A tyrosine on a β-strand of bacterial ribonuclease HII offers a binder both an aromatic face and a hydrogen-bonding hydroxyl, within a site that extends over nearby helices and loops. The starting design is a helical minibinder of 81 residues.

Target: MLNVQGSLFLNEEIADFDANIPLSSVVGLDEAGRGCLAGPVVAAAVILPNDFMAEGLDDSKKLSEKQRSHLESILRKEALYRGVGIAYPKEIDAINILQASFLAMHRALAGVGATKSLELWVDGNRFKPFGNLRHRCIIQGDSRCTSIAAASILAKQYRDQLMRGAAKQFPNYGWDKNKGYPTKVHREAIITHGITSYHRRSFRLKN

Starting binder: NEDEEKKQEFNEEFMDLQFEFHQALFMEQEGGEEQEEKIEKLREELQELIDEIEAYMEKIDNPEYKKHLQLMVEHLKEMLQ

Computed backbone of the complex, before any changes:
């Protein structure tokens, strides 16, 4: 028995964007931290086994920290391959956030070792081609595709862990909670304490 | 498939070392001799992984597996530059 989304009856999962394509033939790709005032943009690439199932997998922004941590542990155990790519604030400042997001995605793909036997499923509406690899941009892919949702979790968790580390060094910016996003706490801290080497100088940091 | 299992082992080792390396770099401003020694040790471990992957690539006949590993090696080398 299958549910209306073609998923196995016993589990709650996001609907697969194309249920006829095996998960192991797809690289899911997404990034985190594009809108932050501080820290890197992080992209993740994930290749999942064909029988992968994870209860509660969804857009990383909709999940609690506890839910994301649990799903990350499942992905660490069960993903066939995982890749992460980073673009640092100085790189973001040098080439802009859109190109830095592509750079991070390309680094994630290089880390996972993606070749042309695989198809890339990329969250969003734009992607800078990586070699001769076929790709599909899928708007809201992190809520429509298992592989992109998995990449969304890994990118978010990886970036969040890096920002928690940075918060220990610079505790006044609220990064342990806001992860570098433009919250009131973060903007007020910039006014009071100035900017750090983790801040994206090309971004509008005030207001 | 033994080659696929070995690739997955390299991927897991790379993921663990990569995170430790990135975290150490973000902590660099705390500085001092102790942090610099930690970063240098991680650079040595990443180089050892590169060497292990390149040695394994000499044993592989499958060109797609070689290409997968070569891309991984190139990324590792970029991290060390």
């Amino acid at each position: 028995m299958l549910n209306v989304q073609g998923s196995l009856f016993l589990n709650e999962e996001i609907a697969d964007f194309d249920a006829n394509i095996p998960l192991s033939s797809v690289v899911g790709l997404d990034e985190a931290g594009r809108g932050c005032l501080a820290g890197p943009v992080v992209a993740a690439a994930v290749i999942l086994p064909n029988d992968f199932m994870a209860e509660g997998l969804d857009d990383s922004k909709k999940l609690s920290e506890k839910q994301r941590s649990h799903l990350e542990s499942i992905l660490r155990k069960e993903a066939l391959y995982r890749g992460v790519g980073i673009a640092y604030p100085k790189e973001i400042d040098a080439i802009n956030i859109l190109q830095a997001s592509f750079l991070a995605m390309h680094r994630a793909l290089a880390g996972v070792g993606a070749t042309k036997s695989l198809e890339l499923w990329v969250d969003g509406n734009r992607f800078k081609p990586f070699g001769n690899l076929r790709h599909r941009c899928i708007i809201q892919g992190d809520s429509r595709c298992t592989s992109i949702a998995a990449a969304s979790i890994l990118a978010k968790q990886y970036r969040d862990q890096l920002m928690r580390g940075a918060a220990k060094q610079f505790p006044n910016y609220g990064w342990d909670k806001n992860k570098g996003y433009p919250t009131k706490v973060h903007r007020e801290a910039i006014i009071t304490h100035g900017i750090t080497s983790y801040h994206r100088r090309s971004f509008r940091l005030k207001n | 498939n033994e080659d696929e299992e070995k690739k997955q082992e390299f991927n897991e080792e790379f993921m663990d070392l990569q995170f430790e390396f990135h975290q150490a770099l973000f902590m660099e401003q705390e500085g001092g001799e102790e942090q610099e020694e930690k970063i240098e040790k991680l650079r040595e471990e990443l180089q050892e992984l590169i060497d292990e992957i390149e040695a394994y690539m000499e044993k592989i006949d499958n060109p797609e597996y070689k290409k997968h590993l070569q891309l991984m090696v190139e990324h590792l080398k970029e991290m060390l530059q």

All structures here are modelled, and their effects on binding are computed rather than measured. Each variant mutates the reference, meaning the best binder so far.

## Variant 1

What does p.Glu33Lys do?

Result: Predicted binding is about the same, so the reference stays. Neither side chain at this helix 2 position keeps contact with the target.

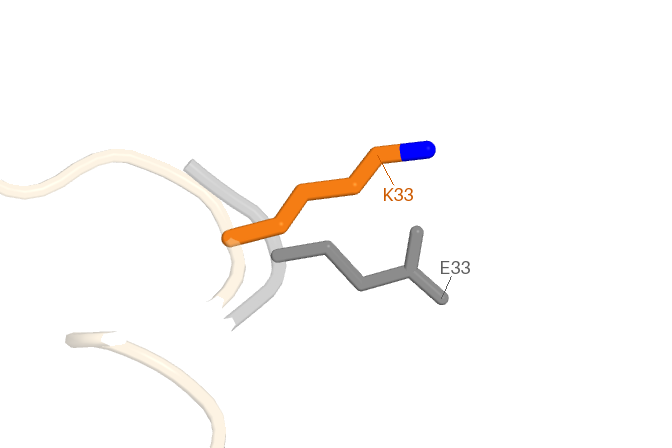
Mutation p.Glu33Lys, old side chain gray and new orange, with no target residue (otherwise blue) near enough to draw. Here and below, any dashes link polar atoms that lie close in one sampled model; the description keeps to bonds found in a majority of the models.

## Variant 2

How does p.Phe26Met/p.His75Gln compare?

Result: It is about as likely to bind, by the model, and is set aside. Binder Met26 keeps target Tyr198 but trades Pro40 and Tyr88 for Leu162. On helix 3, binder Gln75 retains target Arg107 and Ala110 but loses Gly111.

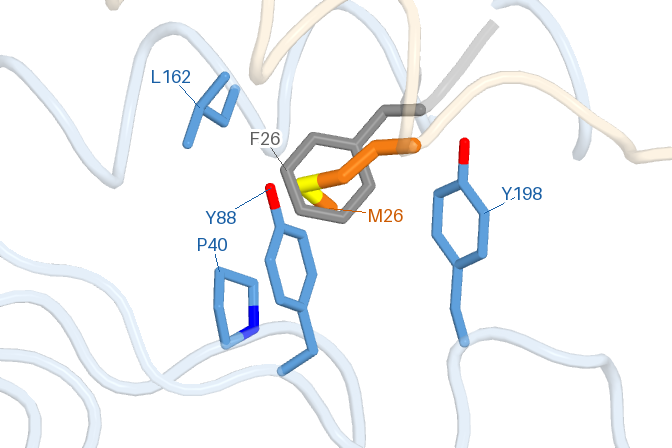
Mutation p.Phe26Met with target Pro40, Tyr88, Leu162 and Tyr198.

## Variant 3

What follows from p.Phe26Glu?

Result: It is predicted to bind worse and is dropped. Binder Phe26, on helix 1, rests against target Pro40, Tyr88 and Tyr198. Glutamate touches Leu162 and hydrogen-bonds to Tyr198, but its charge probably suits this largely nonpolar patch poorly.

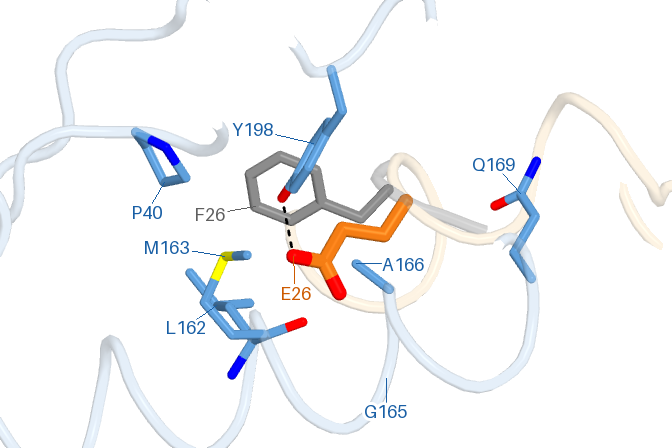
Mutation p.Phe26Glu near target Pro40, Leu162 and Tyr198.

## Variant 4

How does p.Phe19Lys/p.Glu64Leu fare?

Result: The pair is predicted to diminish binding greatly and is discarded. In the reference, binder Phe19 lies against target Tyr158, Gln161 and Leu162, while binder Glu64 hydrogen-bonds to target Thr115. The variant cannot be placed reliably; lost aromatic packing, a lost polar bond or both could be responsible.

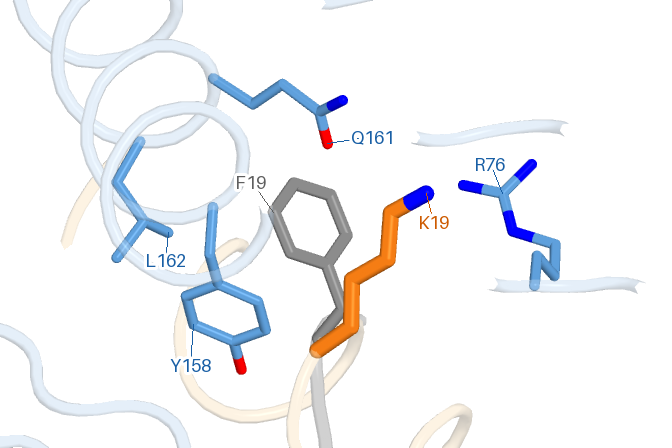
Mutation p.Phe19Lys, overlaid on the reference pose, with target Arg76, Tyr158, Gln161 and Leu162.

## Variant 5

What comes of p.Glu4Ser/p.Glu12Gln?

Result: Predicted binding holds level, and the reference stands. Binder Ser4 keeps a hydrogen bond to target Tyr81 without the packing. Binder Gln12 engages target Arg76 and Arg82, which glutamate only grazes.

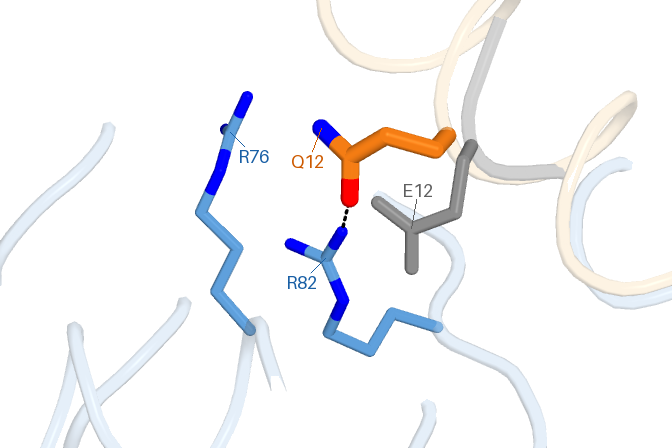
Mutation p.Glu12Gln with target Arg76 and Arg82.

## Variant 6

What is the effect of p.Phe26Ala?

Result: By the model, this variant is less likely to bind, so phenylalanine stays. Alanine still touches target Tyr198 but loses Pro40 and Tyr88, suggesting that a methyl group is too small for the patch.

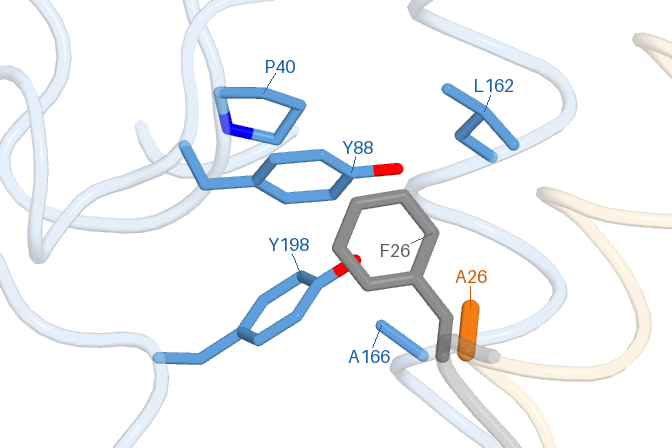
Mutation p.Phe26Ala among target Pro40, Tyr88 and Tyr198.

## Variant 7

What happens with p.Glu4Ala/p.Lys7Arg?

Result: It is predicted to bind better and becomes the reference. Binder Ala4 gives up target Tyr81. Binder Arg7 keeps lysine's packing on that ring and adds a hydrogen bond to the target's Leu80 backbone, while binder Glu12 gains a salt bridge to target Arg76. Arginine's flat, hydrogen-donating tip plausibly suits this strand, but neither mutation is tested alone.

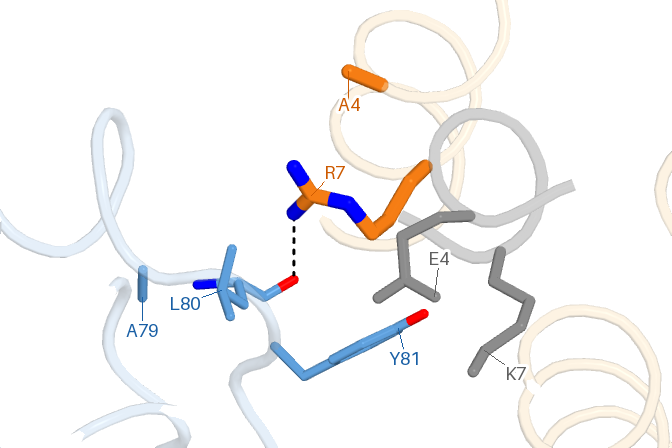
Mutations p.Glu4Ala/p.Lys7Arg beside target Ala79, Leu80 and Tyr81.

## Variant 8

How does p.Phe26Met fare by itself?

Result: The mutation is predicted to boost binding and is carried forward. Methionine keeps target Pro40, Tyr88 and Tyr198 while shedding Gly39, Pro89 and Met163. Its flexibility may let neighbours settle, since binder Leu25, Gln29 and Glu30 gain packing. Variant 2 has a different background and includes p.His75Gln, either of which could explain the differing outcome.

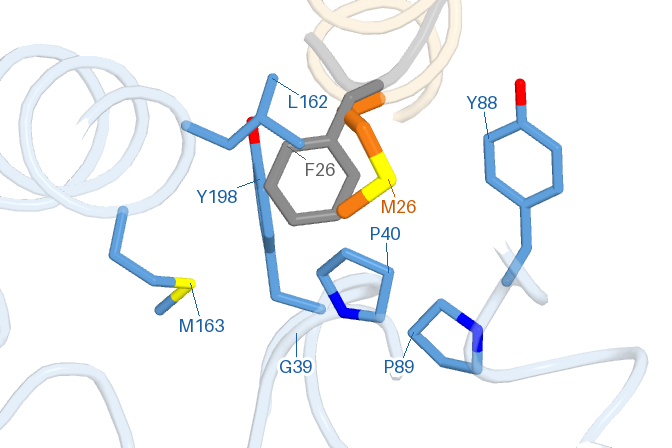
Mutation p.Phe26Met amid target Pro40, Tyr88, Met163 and Tyr198.

## Variant 9

What does p.His22Phe/p.Leu71Glu do?

Result: Binding is far less likely, by the model, and neither mutation is kept. Binder position 22 loses its hydrogen bond to target Tyr158 and moves onto Pro40, Tyr88, Leu162 and Tyr198. Binder position 71 leaves target Gly113 and Thr115 for Phe130. The whole binder shifts, parting its Arg7 from target Leu80 and Tyr81. Either mutation could drive this.

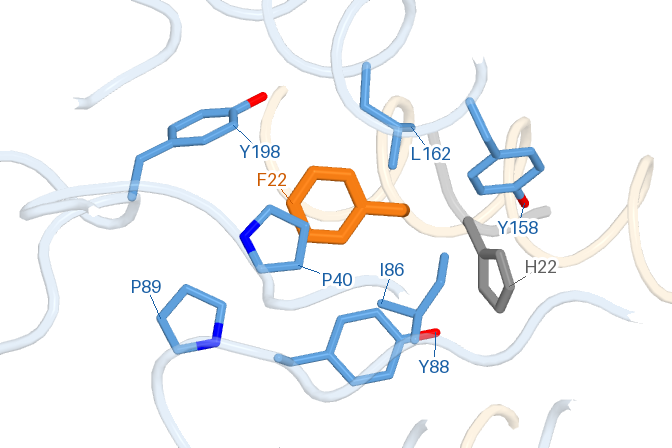
Mutation p.His22Phe with target Ile86, Tyr88, Tyr158 and Tyr198.

## Variant 10

How does p.Tyr65Ile/p.His68Ala compare?

Result: Predicted to bind better, it becomes the reference. Binder position 65 loses a marginal contact with target Tyr81. Binder Ala68 touches only target Gly113, giving up histidine's wider packing and its bonds to the Val112 and Gly113 backbone. Binder Arg7 takes over those bonds, so the smaller residues may together make room for it.

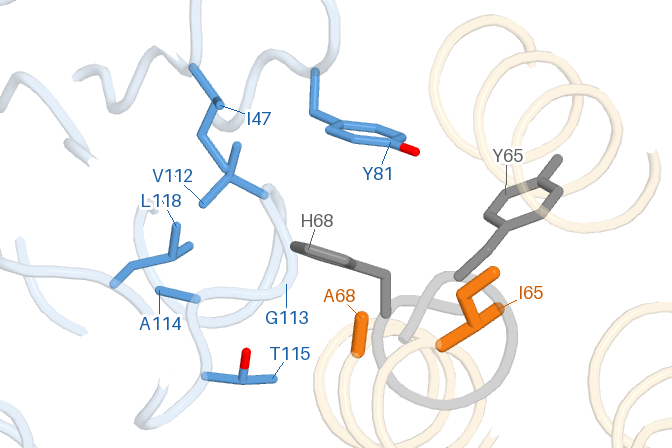
Mutations p.Tyr65Ile/p.His68Ala near target Tyr81, Val112, Gly113 and Thr115.

## Variant 11

What follows from p.Glu28Leu?

Result: Predicted binding scarcely moves, and glutamate stays. This binder loop position bonds to target Gln169 through its backbone; leucine makes no lasting contact, suggesting that the bond is dispensable.

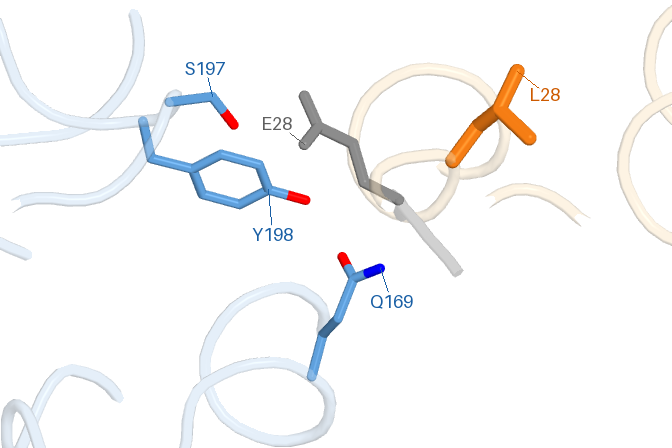
Mutation p.Glu28Leu with target Gln169, Ser197 and Tyr198.

## Variant 12

What comes of p.His22Asp/p.Gln23Leu?

Result: The model finds binding about equally likely, so the reference remains. Like histidine, binder Asp22 touches target Ile86 and hydrogen-bonds to Tyr88; it also bonds to Tyr158. Both new residues lean on target Leu162, which binder Gln23 only brushes. The added contacts bring no evident advantage.

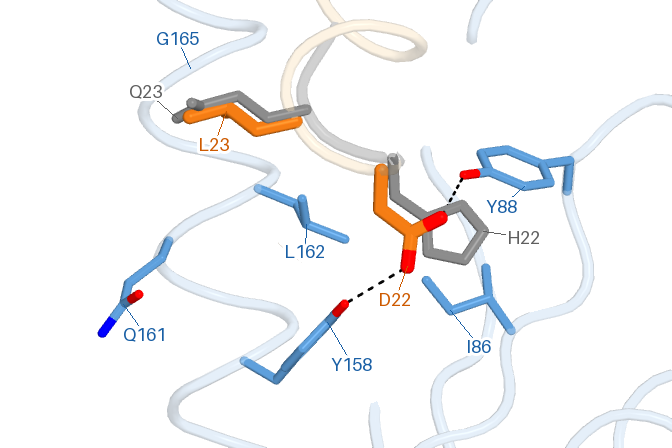
Mutations p.His22Asp/p.Gln23Leu beside target Ile86, Tyr88, Tyr158 and Leu162.

## Variant 13

What is the effect of p.Met27Glu?

Result: It is predicted to bind similarly and is not adopted. Binder Met27 bonds through its backbone to target Tyr198, whereas glutamate rests against Gly165. This loop position seems to tolerate charge.

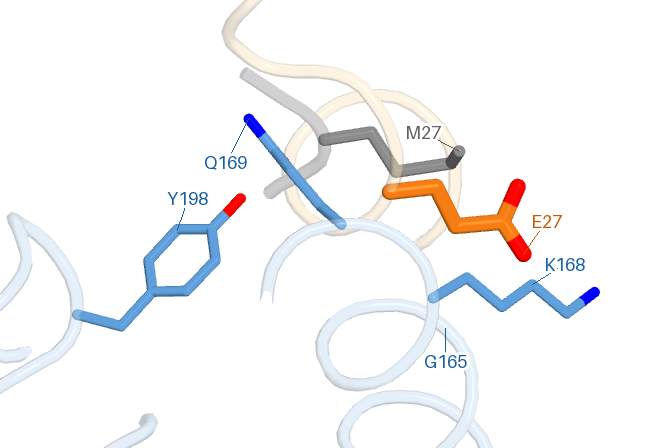
Mutation p.Met27Glu near target Gly165, Lys168, Gln169 and Tyr198.

## Variant 14

How does p.Gln8Lys/p.His22Asp fare?

Result: Predicted binding is essentially unchanged, as is the reference. Binder Lys8 bonds to the target backbone at Ala79 instead of Leu80 and loses packing against Tyr81. Binder Asp22 again bridges target Tyr88 and Tyr158.

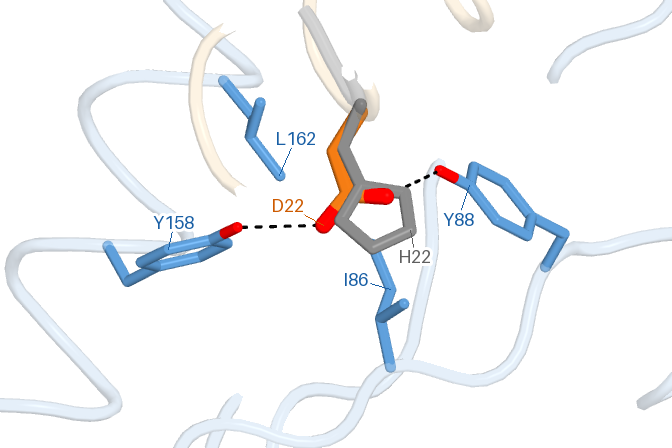
Mutation p.His22Asp with target Ile86, Tyr88, Tyr158 and Leu162.

## Variant 15

What does p.His22Asp do alone?

Result: It leaves predicted binding about level, so histidine stays. Aspartate keeps the bond to target Tyr88 and adds Tyr158, but the cost of stripping water from a carboxylate may cancel the gain.

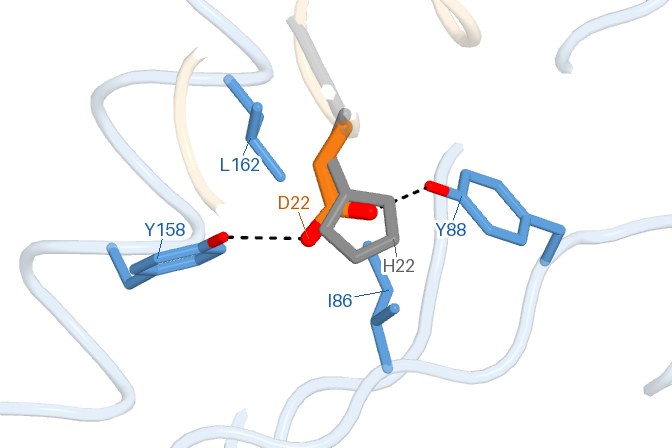
Mutation p.His22Asp among target Ile86, Tyr88, Tyr158 and Leu162.

## Variant 16

What happens with p.Glu12Asp?

Result: The variant is about as likely to bind, by the model, and is not retained. Binder Asp12 forms a salt bridge with target Arg82, which glutamate hardly reaches. Competition from water may limit its value.

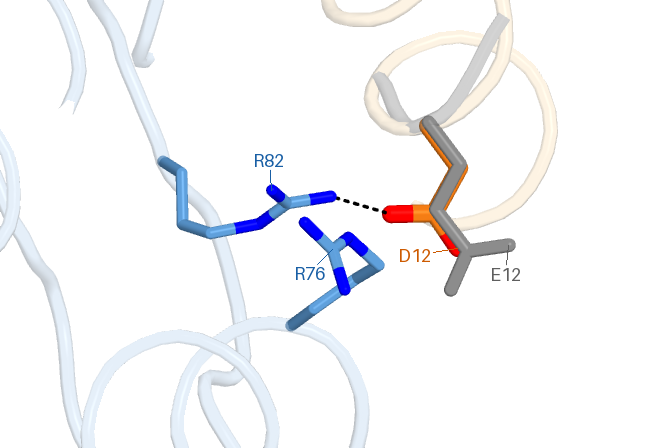
Mutation p.Glu12Asp beside target Arg76 and Arg82.

## What the target wants

The best design carries p.Glu4Ala/p.Lys7Arg/p.Phe26Met/p.Tyr65Ile/p.His68Ala. It is predicted to bind far better than the start, with a confidently modelled interface.

Final binder: NEDAEKRQEFNEEFMDLQFEFHQALMMEQEGGEEQEEKIEKLREELQELIDEIEAYMEKIDNPEIKKALQLMVEHLKEMLQ

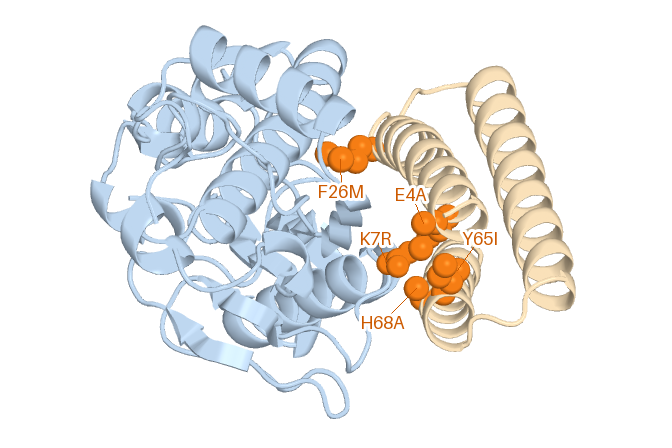
The final complex, target pale blue and binder pale orange, with mutated side chains as orange spheres.

The predictions favor a sizeable nonpolar residue at binder position 26, against target Pro40, Tyr88 and Tyr198, with methionine doing best in the later background. They also favor binder Arg7 on target Tyr81 and the nearby backbone, accompanied by binder Ala4, Ile65 and Ala68, although these arrive in pairs. Binder position 22 accepts histidine or aspartate, both able to hydrogen-bond to target tyrosines.

The rest of the modelled interface includes packing by binder Met15, Phe19 and Leu71, and hydrogen bonds from binder Gln8, Asn11, Gln18 and His75 to the target's strand backbone. Binder Glu64 and Glu78 pair with target Thr115 and Arg107, respectively. None of these is tested singly.

The mutations tried at binder positions 12, 27, 28 and 33 make little predicted difference. The predictions disfavor a tiny or acidic residue at 26 and, most strongly, the pairs p.Phe19Lys/p.Glu64Leu and p.His22Phe/p.Leu71Glu, each of which puts a charge in place of a nonpolar contact and removes a hydrogen-bonding side chain.